Scientist: How does a small helical binder cover exposed hydrophobic side chains while satisfying the histidines and charged groups around them? That is the problem at this site on a DUF952 domain-containing protein from Chlorarachniophyceae.

The target: MAQKQEIIYHMLEKKEWAACEGKEYYPKTYKQDGFTHATGEAKFLIKIANMFYKESKEEWVCIAIDTNKLKAEVKWEAPAPVGNKKGDESEPKVLFPHIYGPILHAEVVKVYPIVRCDKGEFLSIEGL

The starting minibinder: SPRFSPPDLLILIFIVLDELGPEADADPLVRAMREKAEAATALYVKYQRQGGNYDAEPLQTILRSLAELYEELARRLAQ

The two are predicted to dock like this:
Amino acid sequence: MAQKQEIIYHMLEKKEWAACEGKEYYPKTYKQDGFTHATGEAKFLIKIANMFYKESKEEWVCIAIDTNKLKAEVKWEAPAPVGNKKGDESEPKVLFPHIYGPILHAEVVKVYPIVRCDKGEFLSIEGL
Amino acid sequence: SPRFSPPDLLILIFIVLDELGPEADADPLVRAMREKAEAATALYVKYQRQGGNYDAEPLQTILRSLAELYEELARRLAQ
């Protein structure tokens, strides 16, 4: 069960992060989604990387974002209508952080390299 | 209007499936969830390669079905 956190994580290709130094960063999916996906709990990051990013042959990084420095609004939202029953808000909800706006390099407190094996599986996040 | 967040829902589903373990696949509900989650993940990965320009409806249809299966599983586990 994800809980709201002061530090949230986003993974992207290393070259993508380097290319936006001094600029606003938006992932390629921002226009379609309307926000940037992030993760509140670091222990799931490797699972997430292996679910979605294995076909990329690039080096990847994990950026740790201090929500207190982030100028864009972070909304903690349910992944779907699952658990959004009318008139019954007593059930715990699993919430995921969504960033409505760009991310700037200055708002990132740490950049962690992500280790991959030769076959492309993501193994670990160095220092995290 | 609410929309399914494909990565968030899929992450939640697979965390739950991992916690249940492989023996839970004896339950047809759990097998159906895994099959749909795998199909939705493959489709989402394909769409992400296209830079986010895609017709969302095929993926959203799978996610709606998956959310219904997840709610049923949650009801069974809560008894």

Colleague: All structures and outcomes here come from comparing computed models, not from measurement. Initially, the binder's first helix lays Ile11 against target Ile48, Met51, Phe52 and Phe96, while its third helix also covers Phe52.

Scientist: What does p.Asp18Asn/p.Tyr44Phe/p.Glu71Gln do to the binder?

Colleague: Predicted binding is much weaker. In helix 1, neutral Asn18 reduces a salt bridge with target Lys47 to a hydrogen bond. Phe44 still meets target Phe52, but Gln71 in helix 4 leaves target Val82, and the pose shifts. The lost charge pairing may matter, though it isn't isolated.

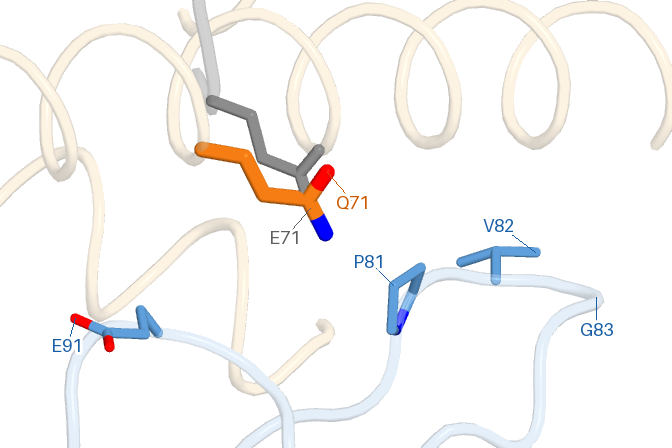
Binder p.Glu71Gln, old side chain gray and new orange, with target Val82 and Glu91 in blue. These views use one predicted model apiece and draw its polar contacts as dashes; the text goes by what most predictions agree on, which may be fewer bonds.

Scientist: And p.Tyr54Leu/p.Glu71Tyr?

Colleague: Predicted binding is essentially unchanged. Loop residue Leu54 rests on target Gln32 as tyrosine did. Tyr71 keeps target Val82 and hydrogen-bonds to the Ala80 backbone, without evident net benefit. The start remains the working design.

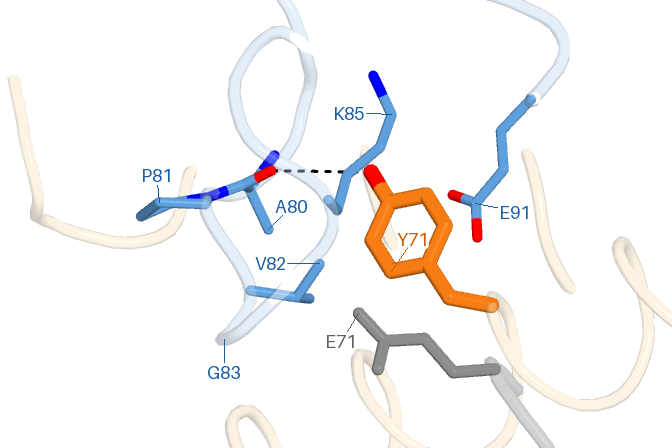
Binder p.Glu71Tyr with target Ala80 and Val82.

Scientist: How about p.Phe4Tyr/p.Thr41Ala/p.Tyr44Arg?

Colleague: That candidate is a much poorer predicted binder. Tyr4, in the N-terminal loop, retains target Ala80 and Pro81. In helix 3, Arg44 gains bonds to target Thr29 and Asp33, but little Ala41 hardly reaches target Phe52, which binder Ile11 also loses. Polar gains may not repay thinner hydrophobic cover.

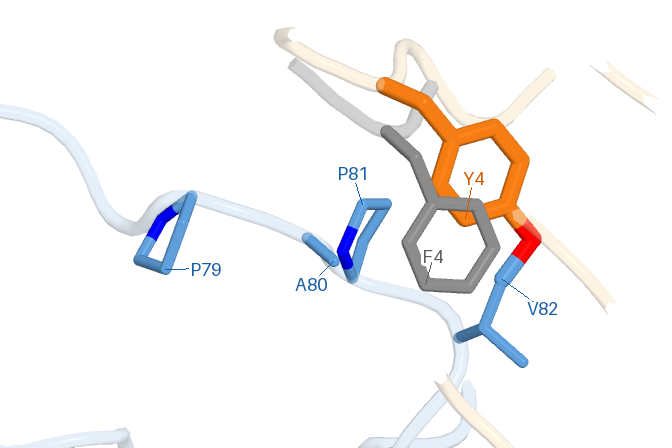
Binder p.Phe4Tyr with target Ala80 and Pro81.

Scientist: What comes of p.Phe4Glu/p.Leu9Ile/p.Asp18Met?

Colleague: It is expected to reduce affinity sharply. Met18 trades the salt bridge to target Lys47 for nonpolar contact, while Ile9 stays peripheral. The binder repositions, with Glu4 moving to target Gln32 and Ser5 losing its backbone hydrogen bond to target Pro79. A carboxylate probably suits the phenylalanine's nonpolar patch poorly.

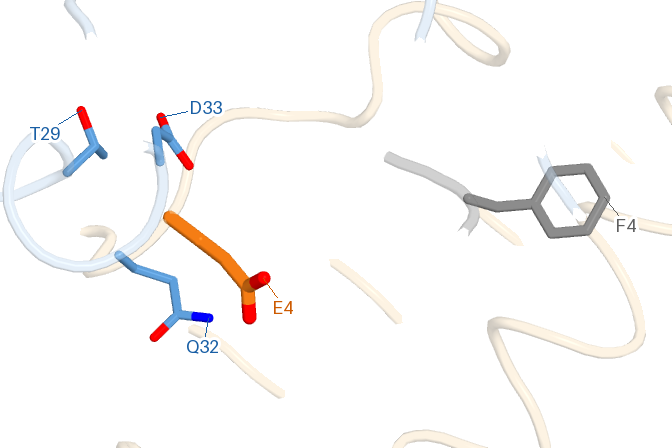
Binder p.Phe4Glu, the old binder overlaid on the new pose, with target Thr29, Gln32 and Asp33.

Scientist: And p.Asp18Thr/p.Tyr44Asp/p.Glu71Lys?

Colleague: Predicted binding is far weaker. Thr18 touches target Lys47 without pairing with its charge, and short Asp44 only grazes target Phe52. Lys71 meets target Glu91 in an altered pose. Losing both a salt bridge and aromatic contact is a plausible cause.

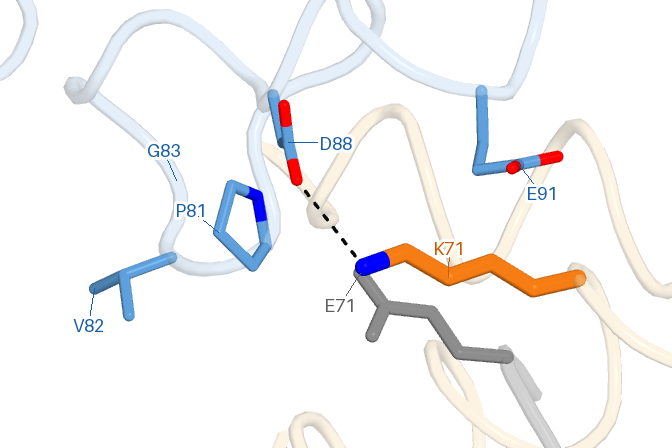
Binder p.Glu71Lys with target Val82 and Glu91.

Scientist: What about p.Pro7Arg/p.Leu9Phe?

Colleague: This is a better predicted binder and becomes the working design. Early in helix 1, Arg7 preserves proline's contacts with target His37 and Phe52 and adds a hydrogen bond to Tyr53. Phe9 merely brushes target Pro79, so arginine's long stem and polar tip look the likelier contributor, though the substitutions come together.

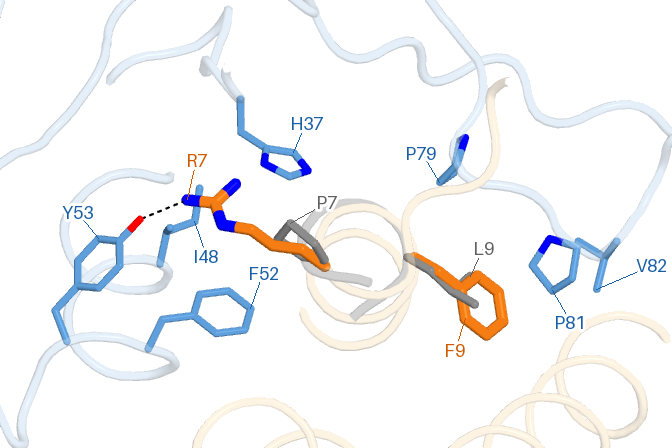
Binder p.Pro7Arg/p.Leu9Phe with target His37, Phe52, Tyr53 and Pro79.

Scientist: From there, what does p.Arg7Glu/p.Phe14Leu/p.Gln48Asn give?

Colleague: Weaker predicted binding. Glu7 stays against target His37 and Phe52 but drops the Tyr53 bond. Leu14 still covers target Met51, though binder Ile11 no longer does, and Asn48 remains marginal. The charge reversal is one possible cause.

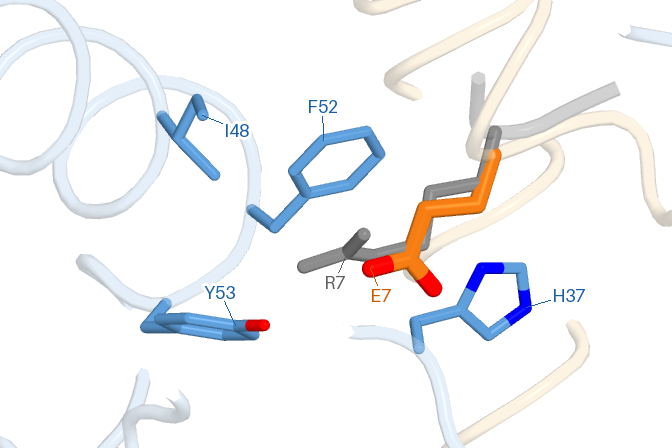
Binder p.Arg7Glu with target His37, Phe52 and Tyr53.

Scientist: And p.Arg3His/p.Phe4Trp/p.Arg7Ile?

Colleague: That is expected to reduce affinity greatly. His3 skims the surface and Trp4 lies on target Ala80 and Pro81. Ile7's side chain cannot hydrogen-bond to target Tyr53, and binder Ile11 and Thr41 both lose target Met51. Nonpolar contact alone may be insufficient at position 7.

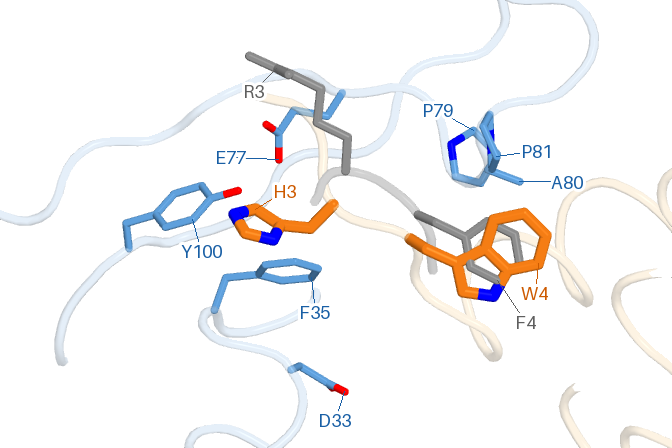
Binder p.Arg3His/p.Phe4Trp with target Glu77, Pro79, Ala80 and Pro81.

Scientist: How does p.Ser5Asp/p.Gln48Met fare?

Colleague: Predicted binding is about level, so neither is kept. Loop residue Asp5 hydrogen-bonds to target His37, His98 and, through its backbone, Pro79, whereas serine bonds only to His37. Met48 settles on target Phe52, and Arg7 switches from target Tyr53 to Thr39. The contacts don't explain why this richer network brings no gain.

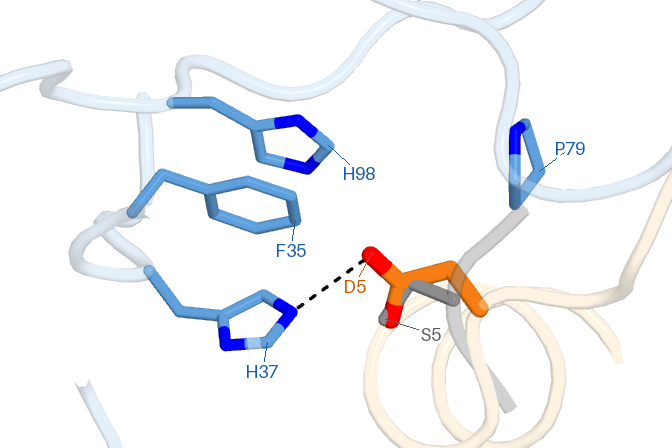
Binder p.Ser5Asp with target His37, Pro79 and His98.

Scientist: What about p.Phe4Arg/p.Tyr44Phe/p.Val45Asp?

Colleague: It is a poorer predicted binder. Arg4 moves from target Ala80 to Val82. Phe44 and Asp45 both maintain contact with target Phe52, but holding a carboxylate against that ring probably costs hydration that valine never has to give up.

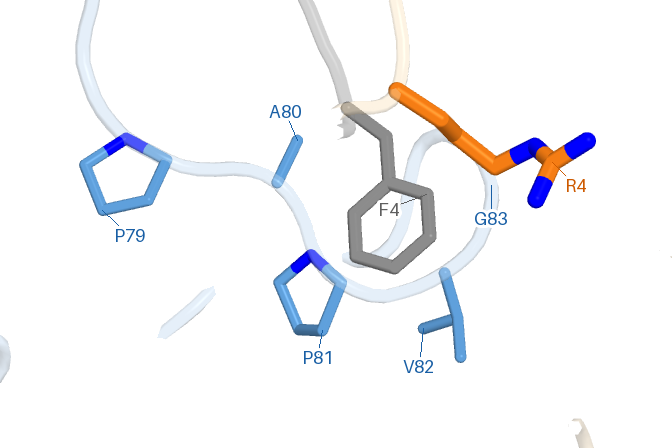
Binder p.Phe4Arg with target Ala80 and Val82.

Scientist: And p.Arg7Glu/p.Ala24Gly/p.Thr41Arg?

Colleague: Predicted binding is weaker. Glu7 retains the bond to target Tyr53 this time, so that bond alone guarantees little. Arg41 keeps target Met51 and Phe52, while binder Ile11 loses Met51. Gly24 has no lasting target contact but might loosen helix 2. The cause stays unclear.

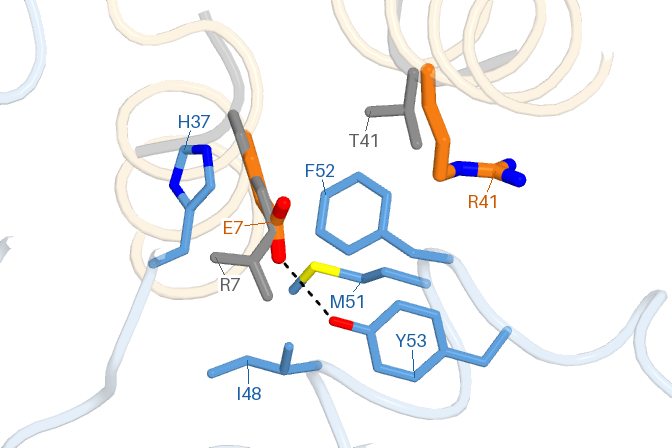
Binder p.Arg7Glu/p.Thr41Arg with target Met51, Phe52 and Tyr53.

Scientist: What happens with p.Ser5Ala/p.Phe14Gln/p.Ile15Thr?

Colleague: Expected affinity hardly moves, and the working design stands. Ala5 exchanges the bond to target His37 for a backbone bond to Pro79. In helix 1, Gln14 still touches target Met51, while Thr15 leaves target Phe44 and hydrogen-bonds to Lys47. Those two positions appear to tolerate polar side chains.

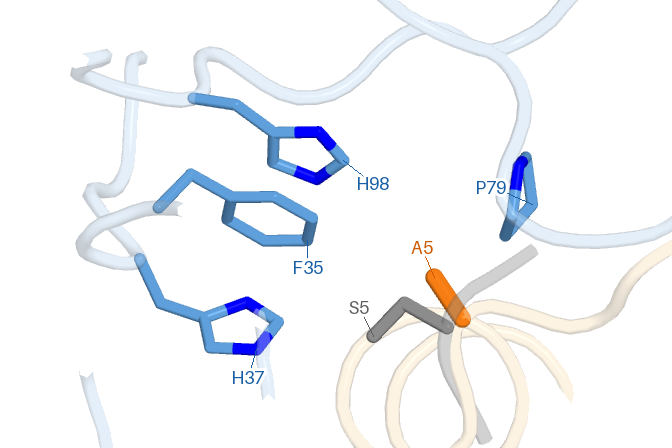
Binder p.Ser5Ala with target His37 and Pro79.

Scientist: And p.Arg7Met/p.Asp18Tyr/p.Tyr44Lys?

Colleague: This candidate is a far poorer predicted binder. Met7 lacks the bond to target Tyr53, Tyr18 gives up target Lys47 without finding a steady partner, and Lys44 scarcely reaches target Phe52. Any of these losses could contribute.

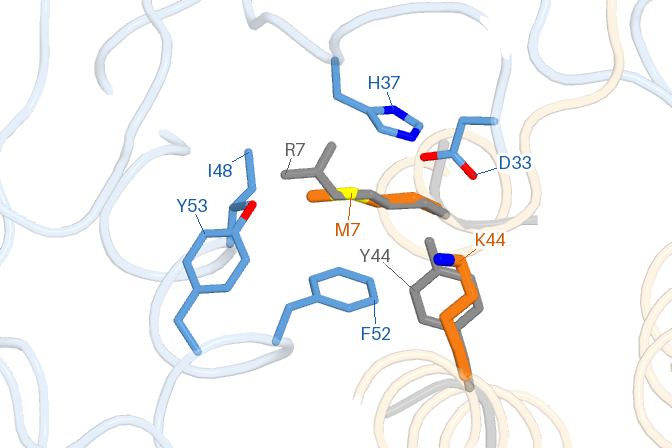
Binder p.Arg7Met/p.Tyr44Lys with target His37, Phe52 and Tyr53.

Scientist: How about p.Ser5Asp/p.Gln48His/p.Tyr70Met?

Colleague: It is expected to enhance affinity and becomes the working design. Asp5 again engages target His37, His98 and Pro79. His48 in helix 3 hydrogen-bonds to target Gln32 and Asp33, where glutamine made only glancing contact, and Met70 in helix 4 releases target Val82. The pose shifts, with Arg7 leaving target Tyr53 for Thr39 and the Ala38 backbone. Since Asp5 brings no gain alongside Met48, the difference probably involves His48, Met70 or both.

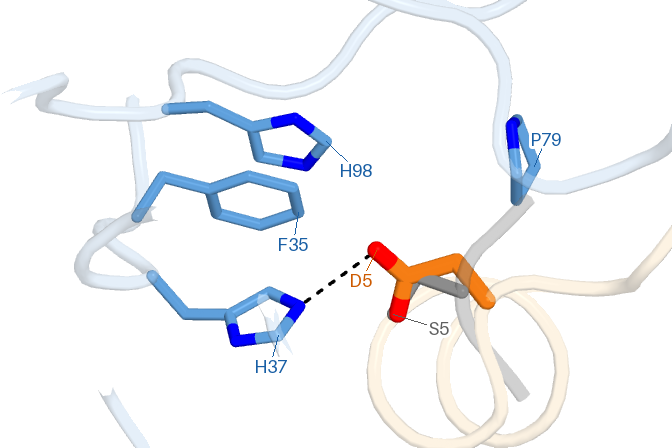
Binder p.Ser5Asp with target Phe35, His37, Pro79 and His98.

Scientist: What does p.Arg3Tyr/p.Phe9Met do?

Colleague: Predicted binding is much the same, so neither is carried forward. Tyr3 stays at the fringe, and Met9 keeps target Pro79 but not Ala80. Binder Asp5 loses its bond to target His98, which suggests that this bond is dispensable here.

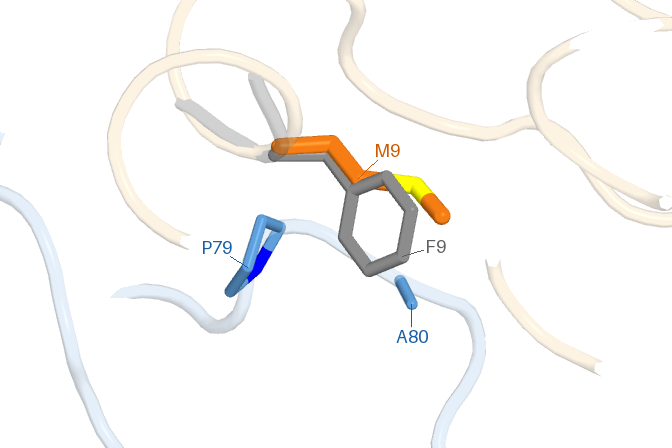
Binder p.Phe9Met with target Pro79 and Ala80.

Scientist: And p.Phe4Leu/p.Asp8Leu?

Colleague: Predicted binding is much weaker. Leu4 largely withdraws from target Ala80 and Pro81. Leu8 in helix 1 still contacts target Pro79 and Phe96 but cannot hydrogen-bond to His98. The binder shifts and its Asp5 loses target His37, so the ring, the carboxylate or both may hold this end in place.

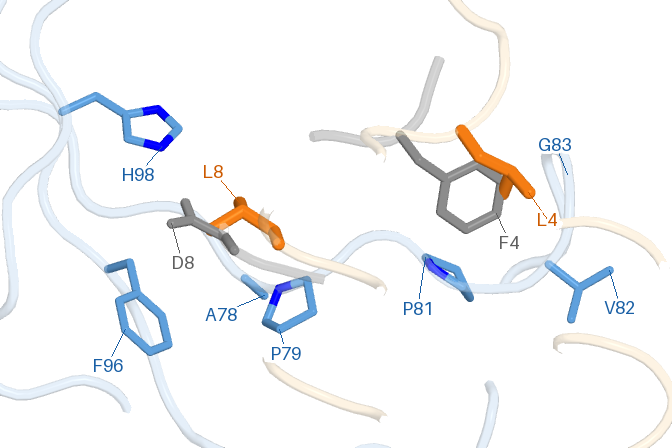
Binder p.Phe4Leu/p.Asp8Leu with target Pro79, Pro81, Phe96 and His98.

Scientist: Which design is best overall?

Colleague: The one carrying p.Ser5Asp/p.Pro7Arg/p.Leu9Phe/p.Gln48His/p.Tyr70Met, a far better predicted binder than the start, with a confidently modelled interface.

Its sequence: SPRFDPRDFLILIFIVLDELGPEADADPLVRAMREKAEAATALYVKYHRQGGNYDAEPLQTILRSLAELMEELARRLAQ

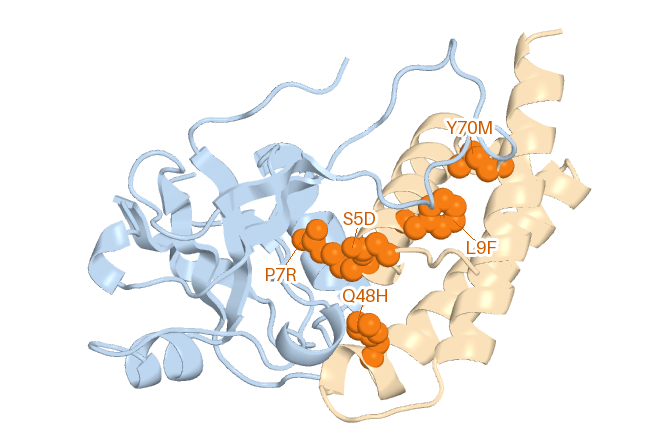
The final complex, target pale blue and binder pale orange, with side chains that differ from the start as orange spheres.

Scientist: So what does this target want from a binder?

Colleague: The predictions favor a hydrophobic center ringed by specific polar partners. Binder Leu10, Ile11, Thr41, Tyr44 and Val45 surround target Phe52, and binder Phe4 covers target Ala80 and Pro81. Around them, the models favor aspartates at binder positions 5 and 8 for target His37 and His98, arginine at 7 reaching target Ala38 and Thr39, aspartate at 18 for target Lys47, and histidine at 48 for target Gln32 and Asp33. Binder positions 3, 9, 14, 15 and 54 look more permissive.

They disfavor removing Asp18's charge, replacing Phe4, Arg7 or Asp8, and putting charges at binder positions 41, 44 or 45 beside the target's aromatic ring. Every candidate combines substitutions, so each single-position preference remains an inference.